Designing a minibinder against an archaeal DUF504 protein

How can a small helical binder hold a surface where acidic, basic and aromatic side chains sit close together? Covering a ring sheds water favorably, while covering a charge is costly unless a partner replaces that water. This is the problem posed by a largely helical site on our target, a DUF504 domain-containing protein from Archaea.

Target sequence: MAKKGVIEEIFSKARFADDAKKYTILYRDFKKIKETTLPEFIKESNNFQTIPITRIEIIKKNHRILFEKNRQRSD

Starting binder, 86 residues: SPDGFDEPETQRRIEAFAARLVARMLRKNPGASREELRRLIYEAHKVNVDAMYRELGITSPAARRIAAVLFQLGLFYLVFKDRPDQ

Predicted starting complex, target first:
């Protein structure tokens, strides 16, 4: 489906063409949603091993939502 | 950094390795959709990551994990940098 690789596509732009620190990652940790920056997420997850990218619920840049896992297809 | 990943040279070598693969991928798959390109990137990463380690002399497991992430993101960047999201 269209969702596979979308997060990596966003992360690639953040890493190579933008300031990764401006990207906010909201991810599920058991029953809680945690919020961190992209560089911190990579560090905390040990490069996506202990926290896979499938746990990511929302990616934002500043105030704009770039990815939302539970979004209805209304676009 | 003991593994050299703060070095512009190491990142540049990973990007150069990825660039050769991307050029080949795009030539062989004209008109591929975004979804097809994402799948091809995953395949190219899987098939070539060990060769990337060997060519760049990356031996430690910790350095390899970092390099593999940079390689994957580099492939995505190089494929999509000139392709606006539709």
């Amino acid at each position: 489906m269209a969702k596979k690789g979308v997060i990596e596509e966003i992360f690639s732009k953040a890493r190579f063409a933008d300031d990764a620190k401006k990207y906010t990652i909201l991810y599920r940790d058991f029953k809680k949603i945690k919020e961190t920056t992209l560089p911190e997420f990579i560090k905390e997850s040990n490069n996506f091993q202990t926290i896979p990218i499938t746990r990511i619920e929302i990616i934002k840049k500043n105030h704009r939502i770039l990815f939302e896992k539970n979004r209805q297809r209304s676009d | 950094s003991p593994d050299g990943f703060d070095e512009p040279e190491t990142q540049r070598r990973i990007e150069a390795f990825a660039a050769r693969l991307v050029a080949r991928m795009l030539r062989k798959n004209p008109g591929a959709s975004r979804e097809e390109l994402r799948r091809l990137i995953y395949e190219a990463h899987k098939v070539n990551v060990d060769a990337m380690y060997r060519e760049l002399g990356i031996t430690s497991p910790a350095a390899r994990r970092i390099a593999a992430v940079l390689f994957q993101l580099g492939l995505f960047y190089l494929v999509f940098k000139d392709r606006p999201d539709q």

All structures and outcomes here are computed predictions, untested by experiment. Each mutant is made from the current lead, the best design so far, and compared with it. Target residues are labelled as such; all others belong to the binder.

Problem. Is E35R bad news for binding?

Solution. No, the prediction is neutral, and E35 stays. In helix 2, E35 rests against target A2 and hydrogen-bonds to its backbone. Arginine keeps the packing but loses the bond, which suggests that the bond contributes little.

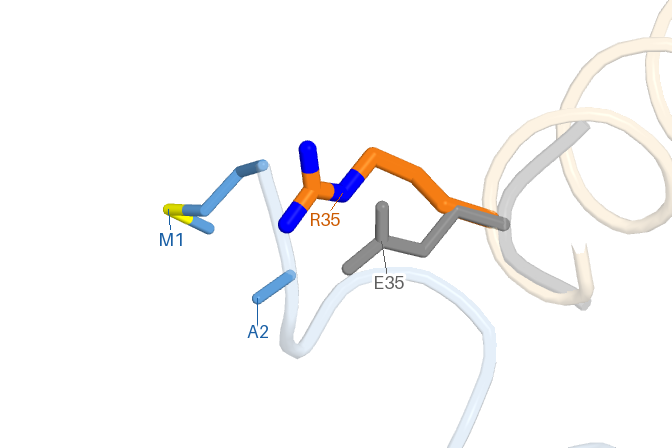
E35R beside target M1 and A2, with the old side chain gray, the new one orange and target residues blue. The close-ups each come from a single predicted structure, whose polar contacts are dashed; the text follows the consensus of the predictions, so the two can differ.

Problem. What is the verdict on E15L: a help, a hindrance or neither?

Solution. A predicted help, and this mutant becomes the current lead. Glutamate in helix 1 only grazes target F16, whereas leucine packs against it, probably giving the ring a more suitable nonpolar neighbor. Q11 also gains contact with target F16, and Y77 with target S12.

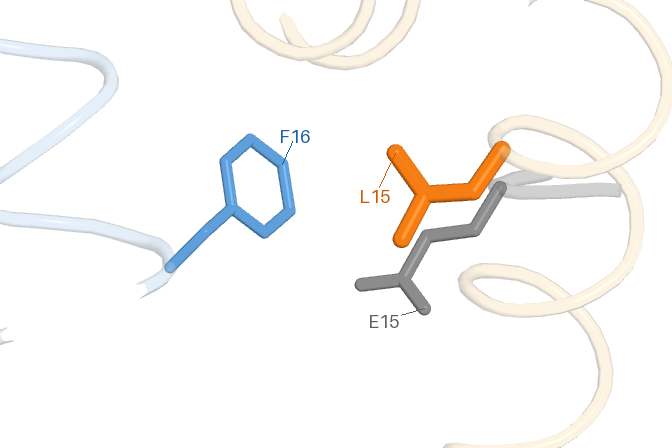
E15L beside target F16.

Problem. Does V69T make the binder–target association less stable?

Solution. No, the modelled association becomes more stable, and V69T is carried forward. Valine in helix 3 lies against target F48. Threonine keeps that contact while adding packing and a hydrogen bond to target N47. Its similar shape and added hydroxyl appear to suit a loop where an amide adjoins a ring.

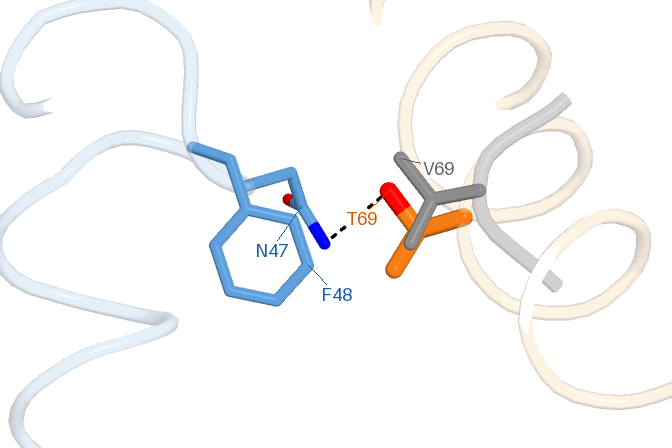
V69T with target N47 and F48.

Problem. The budget covers only mutants that improve binding. Does Q11K+Y42R+I66E qualify?

Solution. It qualifies: predicted binding goes up, and all three replacements enter the current lead. In helix 2, Y42 packs against target K4, G5 and E8, hydrogen-bonding to the last two. R42 instead forms a salt bridge with target E8, despite the nearby positive charge of target K4.

In helix 1, K11 trades glutamine's hydrogen bond to target R15 and contact with target F16 for a bond to the target R15 backbone, also bringing like charges close. Position 66 in helix 3 still only brushes target N47. Elsewhere, D85 pairs with target K13, R65 bonds to target N46 and Y77 reaches target A17, while L73 and F76 lose some packing. No single replacement can take the credit.

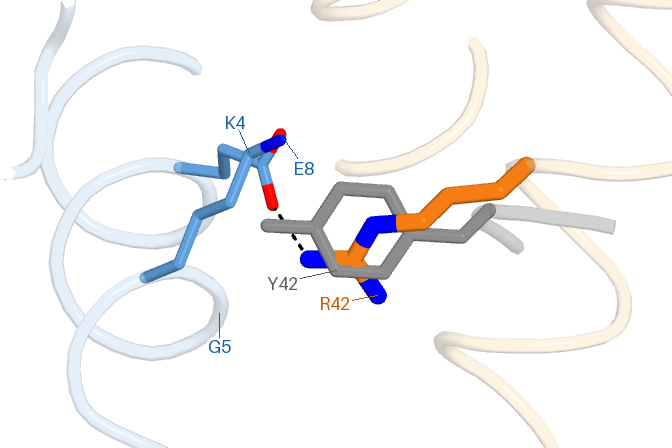
Y42R with target K4, G5 and E8.

Problem. Should we expect E7Q+R38Q+F80D to boost binding?

Solution. No, expect a steep decline, so the current lead stands. No reliable bound arrangement emerges, leaving the new contacts unknown. In the lead, E7 in helix 1 has no lasting contact, R38 in helix 2 touches target G5 and salt-bridges target E9, and F80 in helix 3 packs against that same glutamate. Removing a positive partner and adding an acid nearby is plausibly unfavorable.

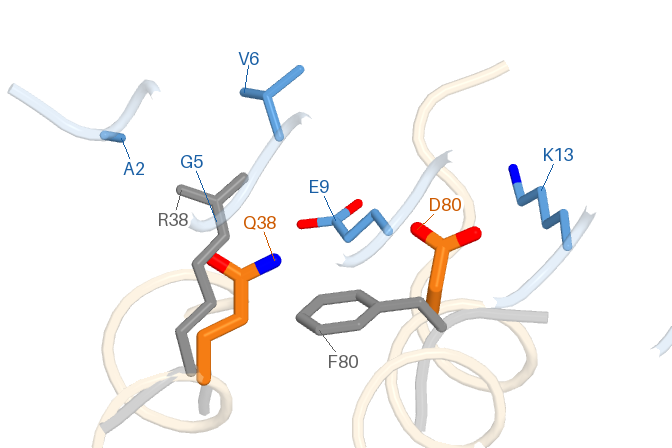
R38Q and F80D laid onto the lead's pose, near target G5, E9 and K13.

Problem. Is E35P+F76L+F80L bad news for binding?

Solution. Yes, predicted binding suffers badly, and the mutant is dropped. Both leucines in helix 3 retain the phenylalanines' partners, with L76 adding target S12, while P35 loses a faint touch on target A2. R38 gains bonds to target G5 and E8, but the salt bridges from R42 to target E8 and D85 to target K13 disappear. Smaller side chains, or proline's strain on a helix, may alter the fit.

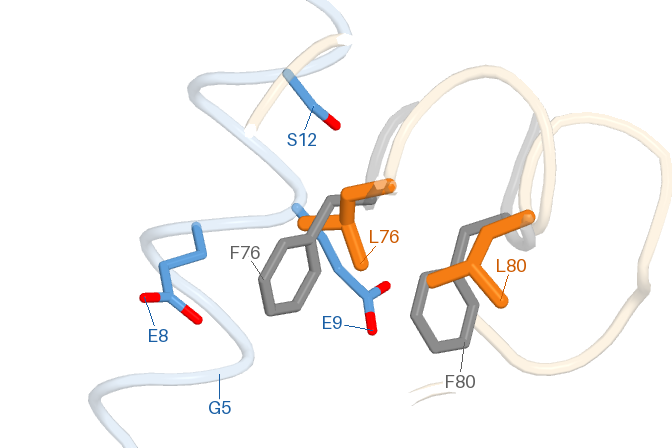
F76L and F80L with target G5, E8, E9 and S12.

Problem. Is R42K a help, a hindrance or neither?

Solution. A large predicted hindrance, so R42 stays. Lysine keeps the charge but loses the salt bridge, merely skimming target K4, G5 and E8. Arginine and the earlier tyrosine both bond directly to target E8, so reach and geometry seem to matter beyond charge.

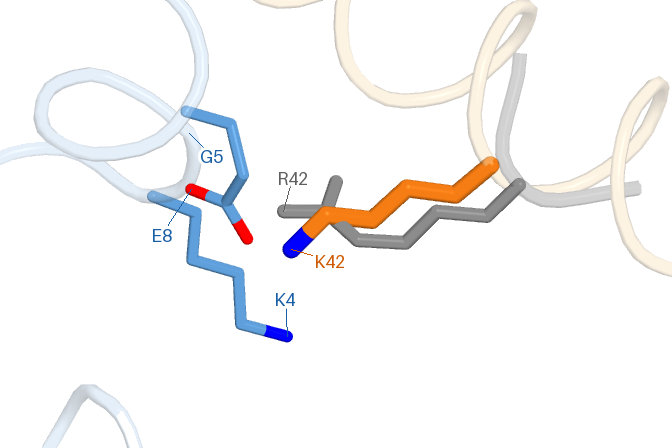
R42K with target K4, G5 and E8.

Problem. Does E7P make the association less stable?

Solution. No, computed stability is about the same, and E7 remains. Neither residue holds a steady target contact, and proline is probably tolerated this early in helix 1.

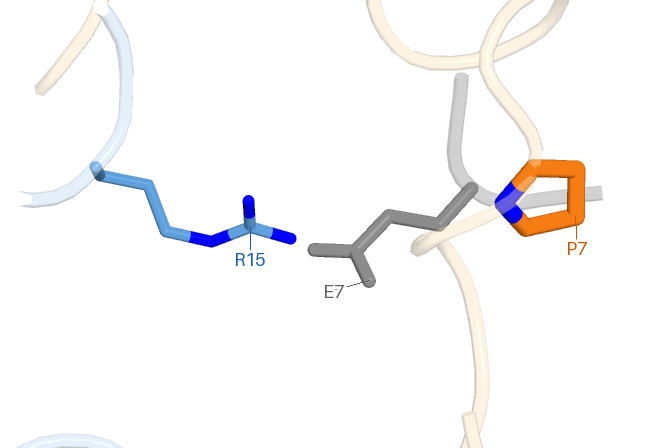
E7P with target R15.

Problem. Does F80V qualify on a budget reserved for better binding?

Solution. It doesn't; predicted binding goes down. Valine still meets target E9 and adds target K13, while L73 reaches target F16. However, D85 loses its salt bridge to target K13, which may outweigh the added packing.

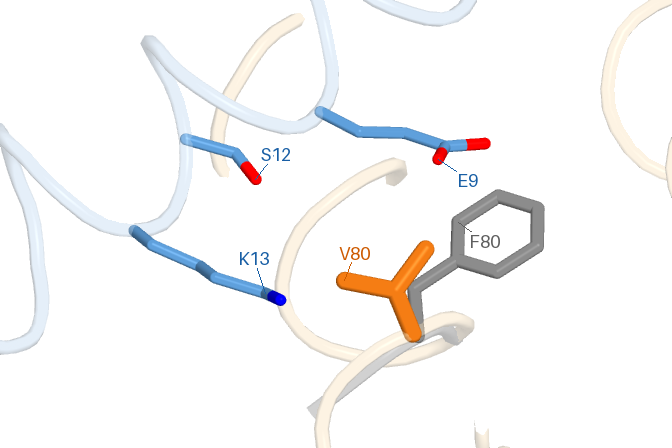
F80V with target E9, S12 and K13.

Problem. Should we expect R38W to boost binding?

Solution. No, expect a sharp decline, so R38 is kept. The mutant cannot be placed on the target with confidence. Tryptophan is bulky and neutral, and probably cannot replace an arginine that both fits against target G5 and pairs with target E9.

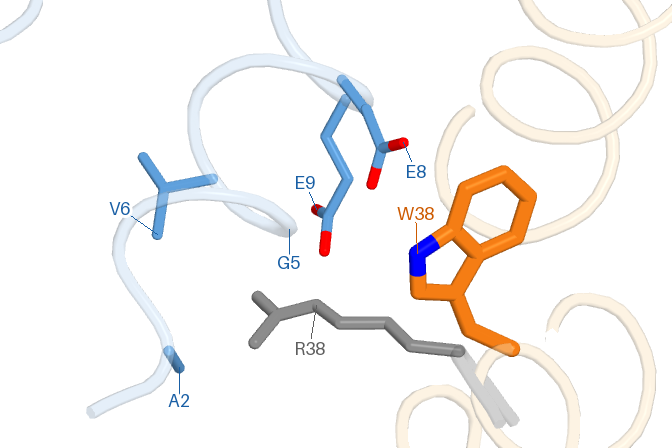
R38W laid onto the lead's pose, near target G5, E8 and E9.

Problem. Is R42Q+R65F+Q86Y bad news for binding?

Solution. Yes, modelled binding suffers, and the current lead holds. Q42 reduces the salt bridge with target E8 to a hydrogen bond. F65 in helix 3 exchanges a bond to target N46 for packing against target N47 and Q49. In the terminal loop, where Q86 grazes target V6, tyrosine packs against target E9 and K13 and hydrogen-bonds to target S12 and K13. These gains apparently fail to offset the losses, which include the D85 salt bridge and Y77's contacts with target S12 and A17.

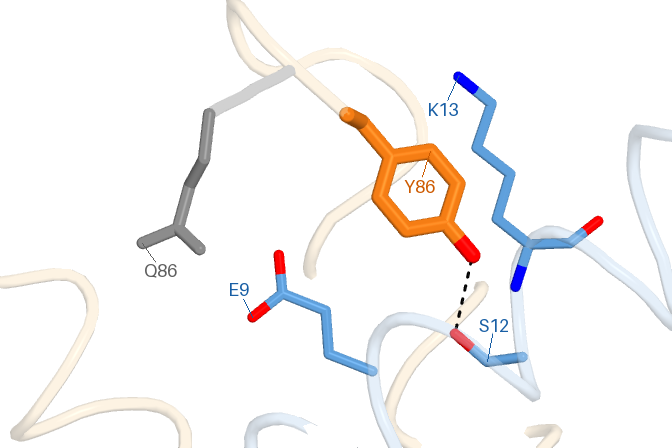
Q86Y with target E9, S12 and K13, the old binder laid onto the new pose.

Problem. What is the verdict on R38H+L73F+Q86L: a help, a hindrance or neither?

Solution. A predicted hindrance, and none is kept. H38 still touches target G5 but offers target E9 a hydrogen bond in place of a salt bridge. In helix 3, F73 retains leucine's contacts with target F11, S12 and R15 and adds target F16 and F48. L86 settles against target V6. The lost charge pair may outweigh the extra packing, though the effects cannot be separated.

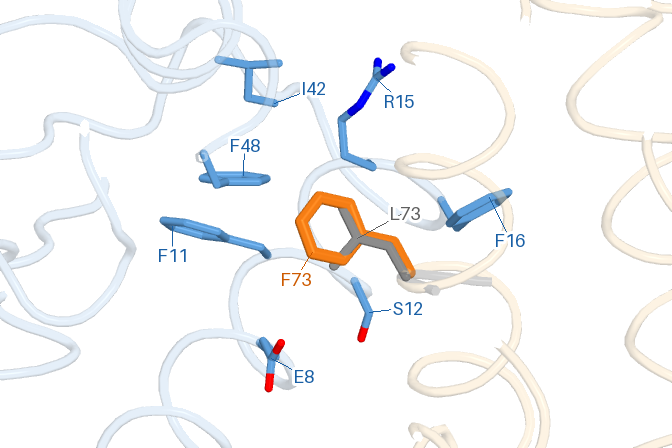
L73F with target F11, S12, R15, F16 and F48.

Problem. Does E35N make the association less stable?

Solution. No, predicted stability hardly changes, and E35 stays. In the current lead it scarcely reaches target A2, so asparagine, with no lasting contact, has little to lose.

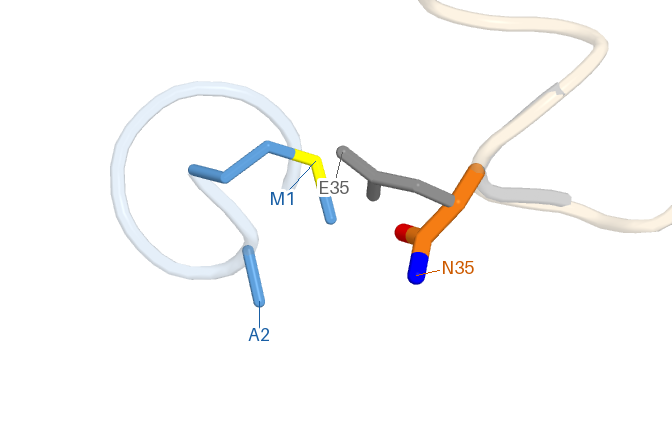
E35N with target M1 and A2.

Problem. Only improved binding earns a place in the budget. Does G74A qualify?

Solution. It doesn't; computed binding is flat. Alanine's methyl group in helix 3 turns a marginal contact with target F16 into packing, but brings no evident benefit.

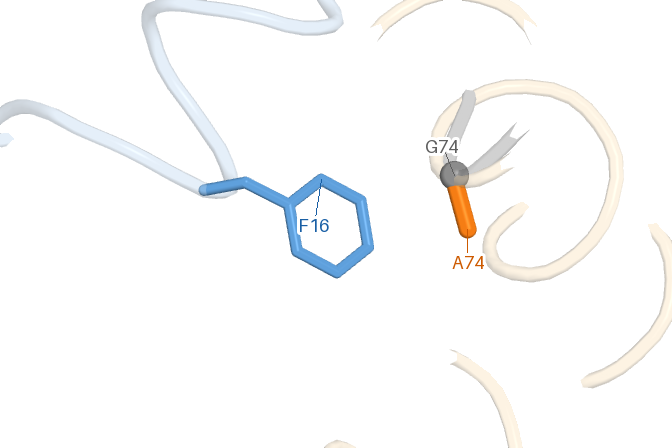
G74A beside target F16.

Problem. Should we expect E66L+L73S+F80N to boost binding?

Solution. No, expect little change, and the current lead remains. L66 now packs against target N47, while N80 nearly loses touch with target E9. S73 gives up packing on target F11 and R15, but hydrogen-bonds to the latter and contacts target S12 and F16. T69 also bonds to target R15, as the bonds to target N46 and N47 vanish and K11 no longer crowds target R15. Gains and losses may roughly cancel.

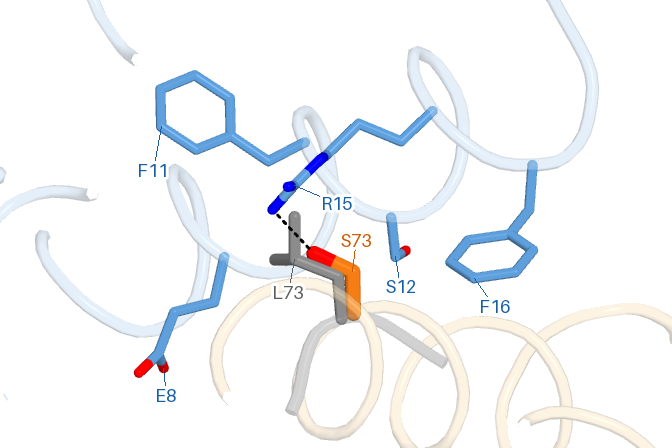
L73S with target F11, S12, R15 and F16.

Problem. Is K28R+E35R+R38Y bad news for binding?

Solution. Yes, predicted binding suffers greatly, and the mutant is set aside with no trustworthy pose. K28 in helix 1 has no steady contact in the lead, and E35R alone is neutral in the starting design. Suspicion therefore falls on losing the R38 salt bridge to target E9, although R38Y is not tested alone.

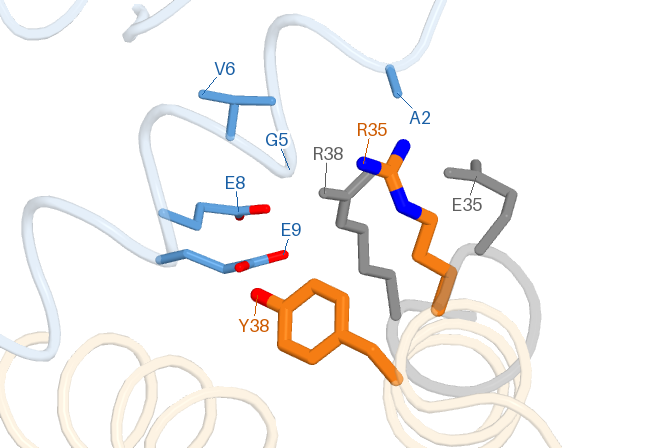
R38Y and E35R laid onto the lead's pose, near target A2, G5 and E9.

Problem. Is Y77D a help, a hindrance or neither?

Solution. A major predicted hindrance, so Y77 stays. From helix 3, tyrosine spans target S12, F16 and A17, whereas aspartate reaches only target F16. The D85 salt bridge and T69's packing against target N47 also go. A short, charged side chain is probably a poor cover for this largely nonpolar patch.

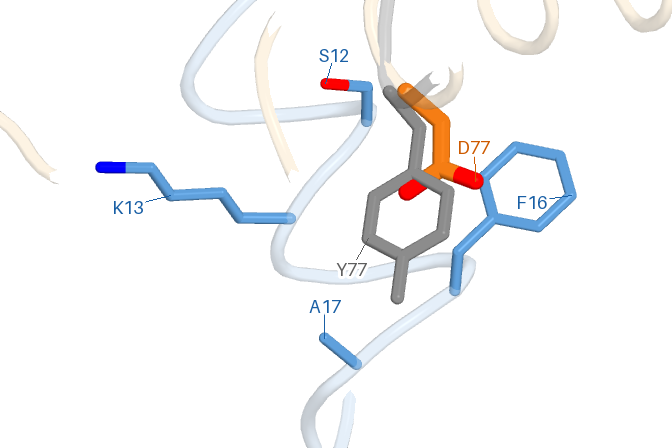
Y77D with target S12, K13, F16 and A17.

Problem. Does F76N make the association less stable?

Solution. Yes, the modelled association becomes far less stable, and F76 is retained. Asparagine keeps contact with target E8 and E9 and adds target S12, but R42 loses its salt bridge and D85 approaches the like charge of target E9. The mutant containing F76L also loses the R42 bridge, suggesting that the ring helps position this charge pair.

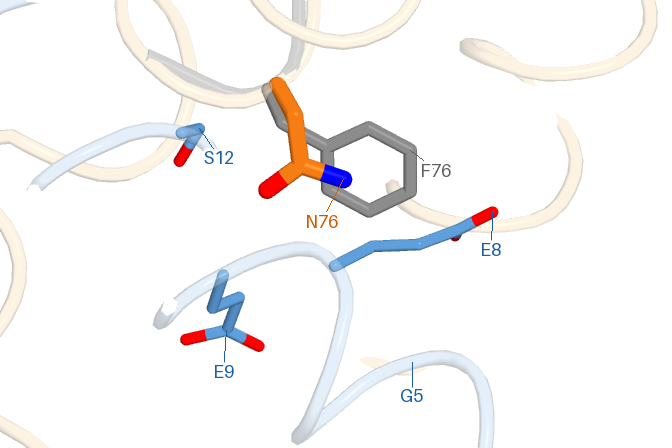
F76N with target G5, E8, E9 and S12.

The best design overall is Q11K+E15L+Y42R+I66E+V69T, predicted to bind far better than the start, with a confidently modelled interface.

Final sequence: SPDGFDEPETKRRILAFAARLVARMLRKNPGASREELRRLIREAHKVNVDAMYRELGITSPAARREAATLFQLGLFYLVFKDRPDQ

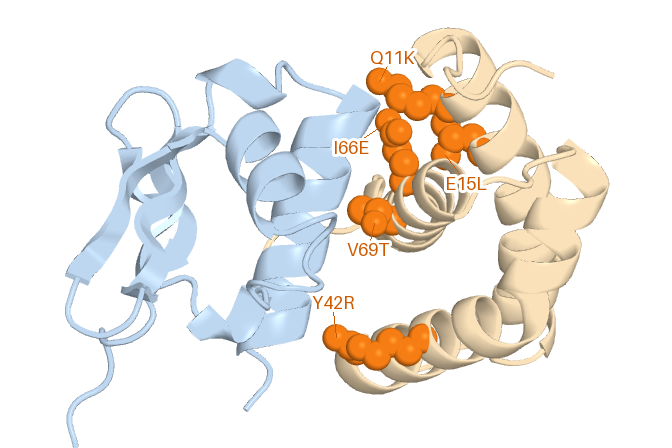
The final complex, with the target pale blue, the binder pale orange and side chains that differ from the start as orange spheres.

For this target, the predictions favor arginines on helix 2 facing its acids: R34 and R38 for target E9, and R42 for target E8. Beside them, they favor aromatic F76 and F80 on helix 3, although F80N is tolerated in one combination. Around target F16 they favor nonpolar cover from L15, L70 and the ring of Y77. Small, polar T69 suits target N47 and F48, and acidic D85 complements target K13.

Positions 7 and 35 appear fairly tolerant, and position 73 accepts serine alongside other changes. The predictions argue against replacing R38, substituting even lysine for R42, shrinking F76 or Y77 to small polar residues, and adding packing at the expense of the salt bridges.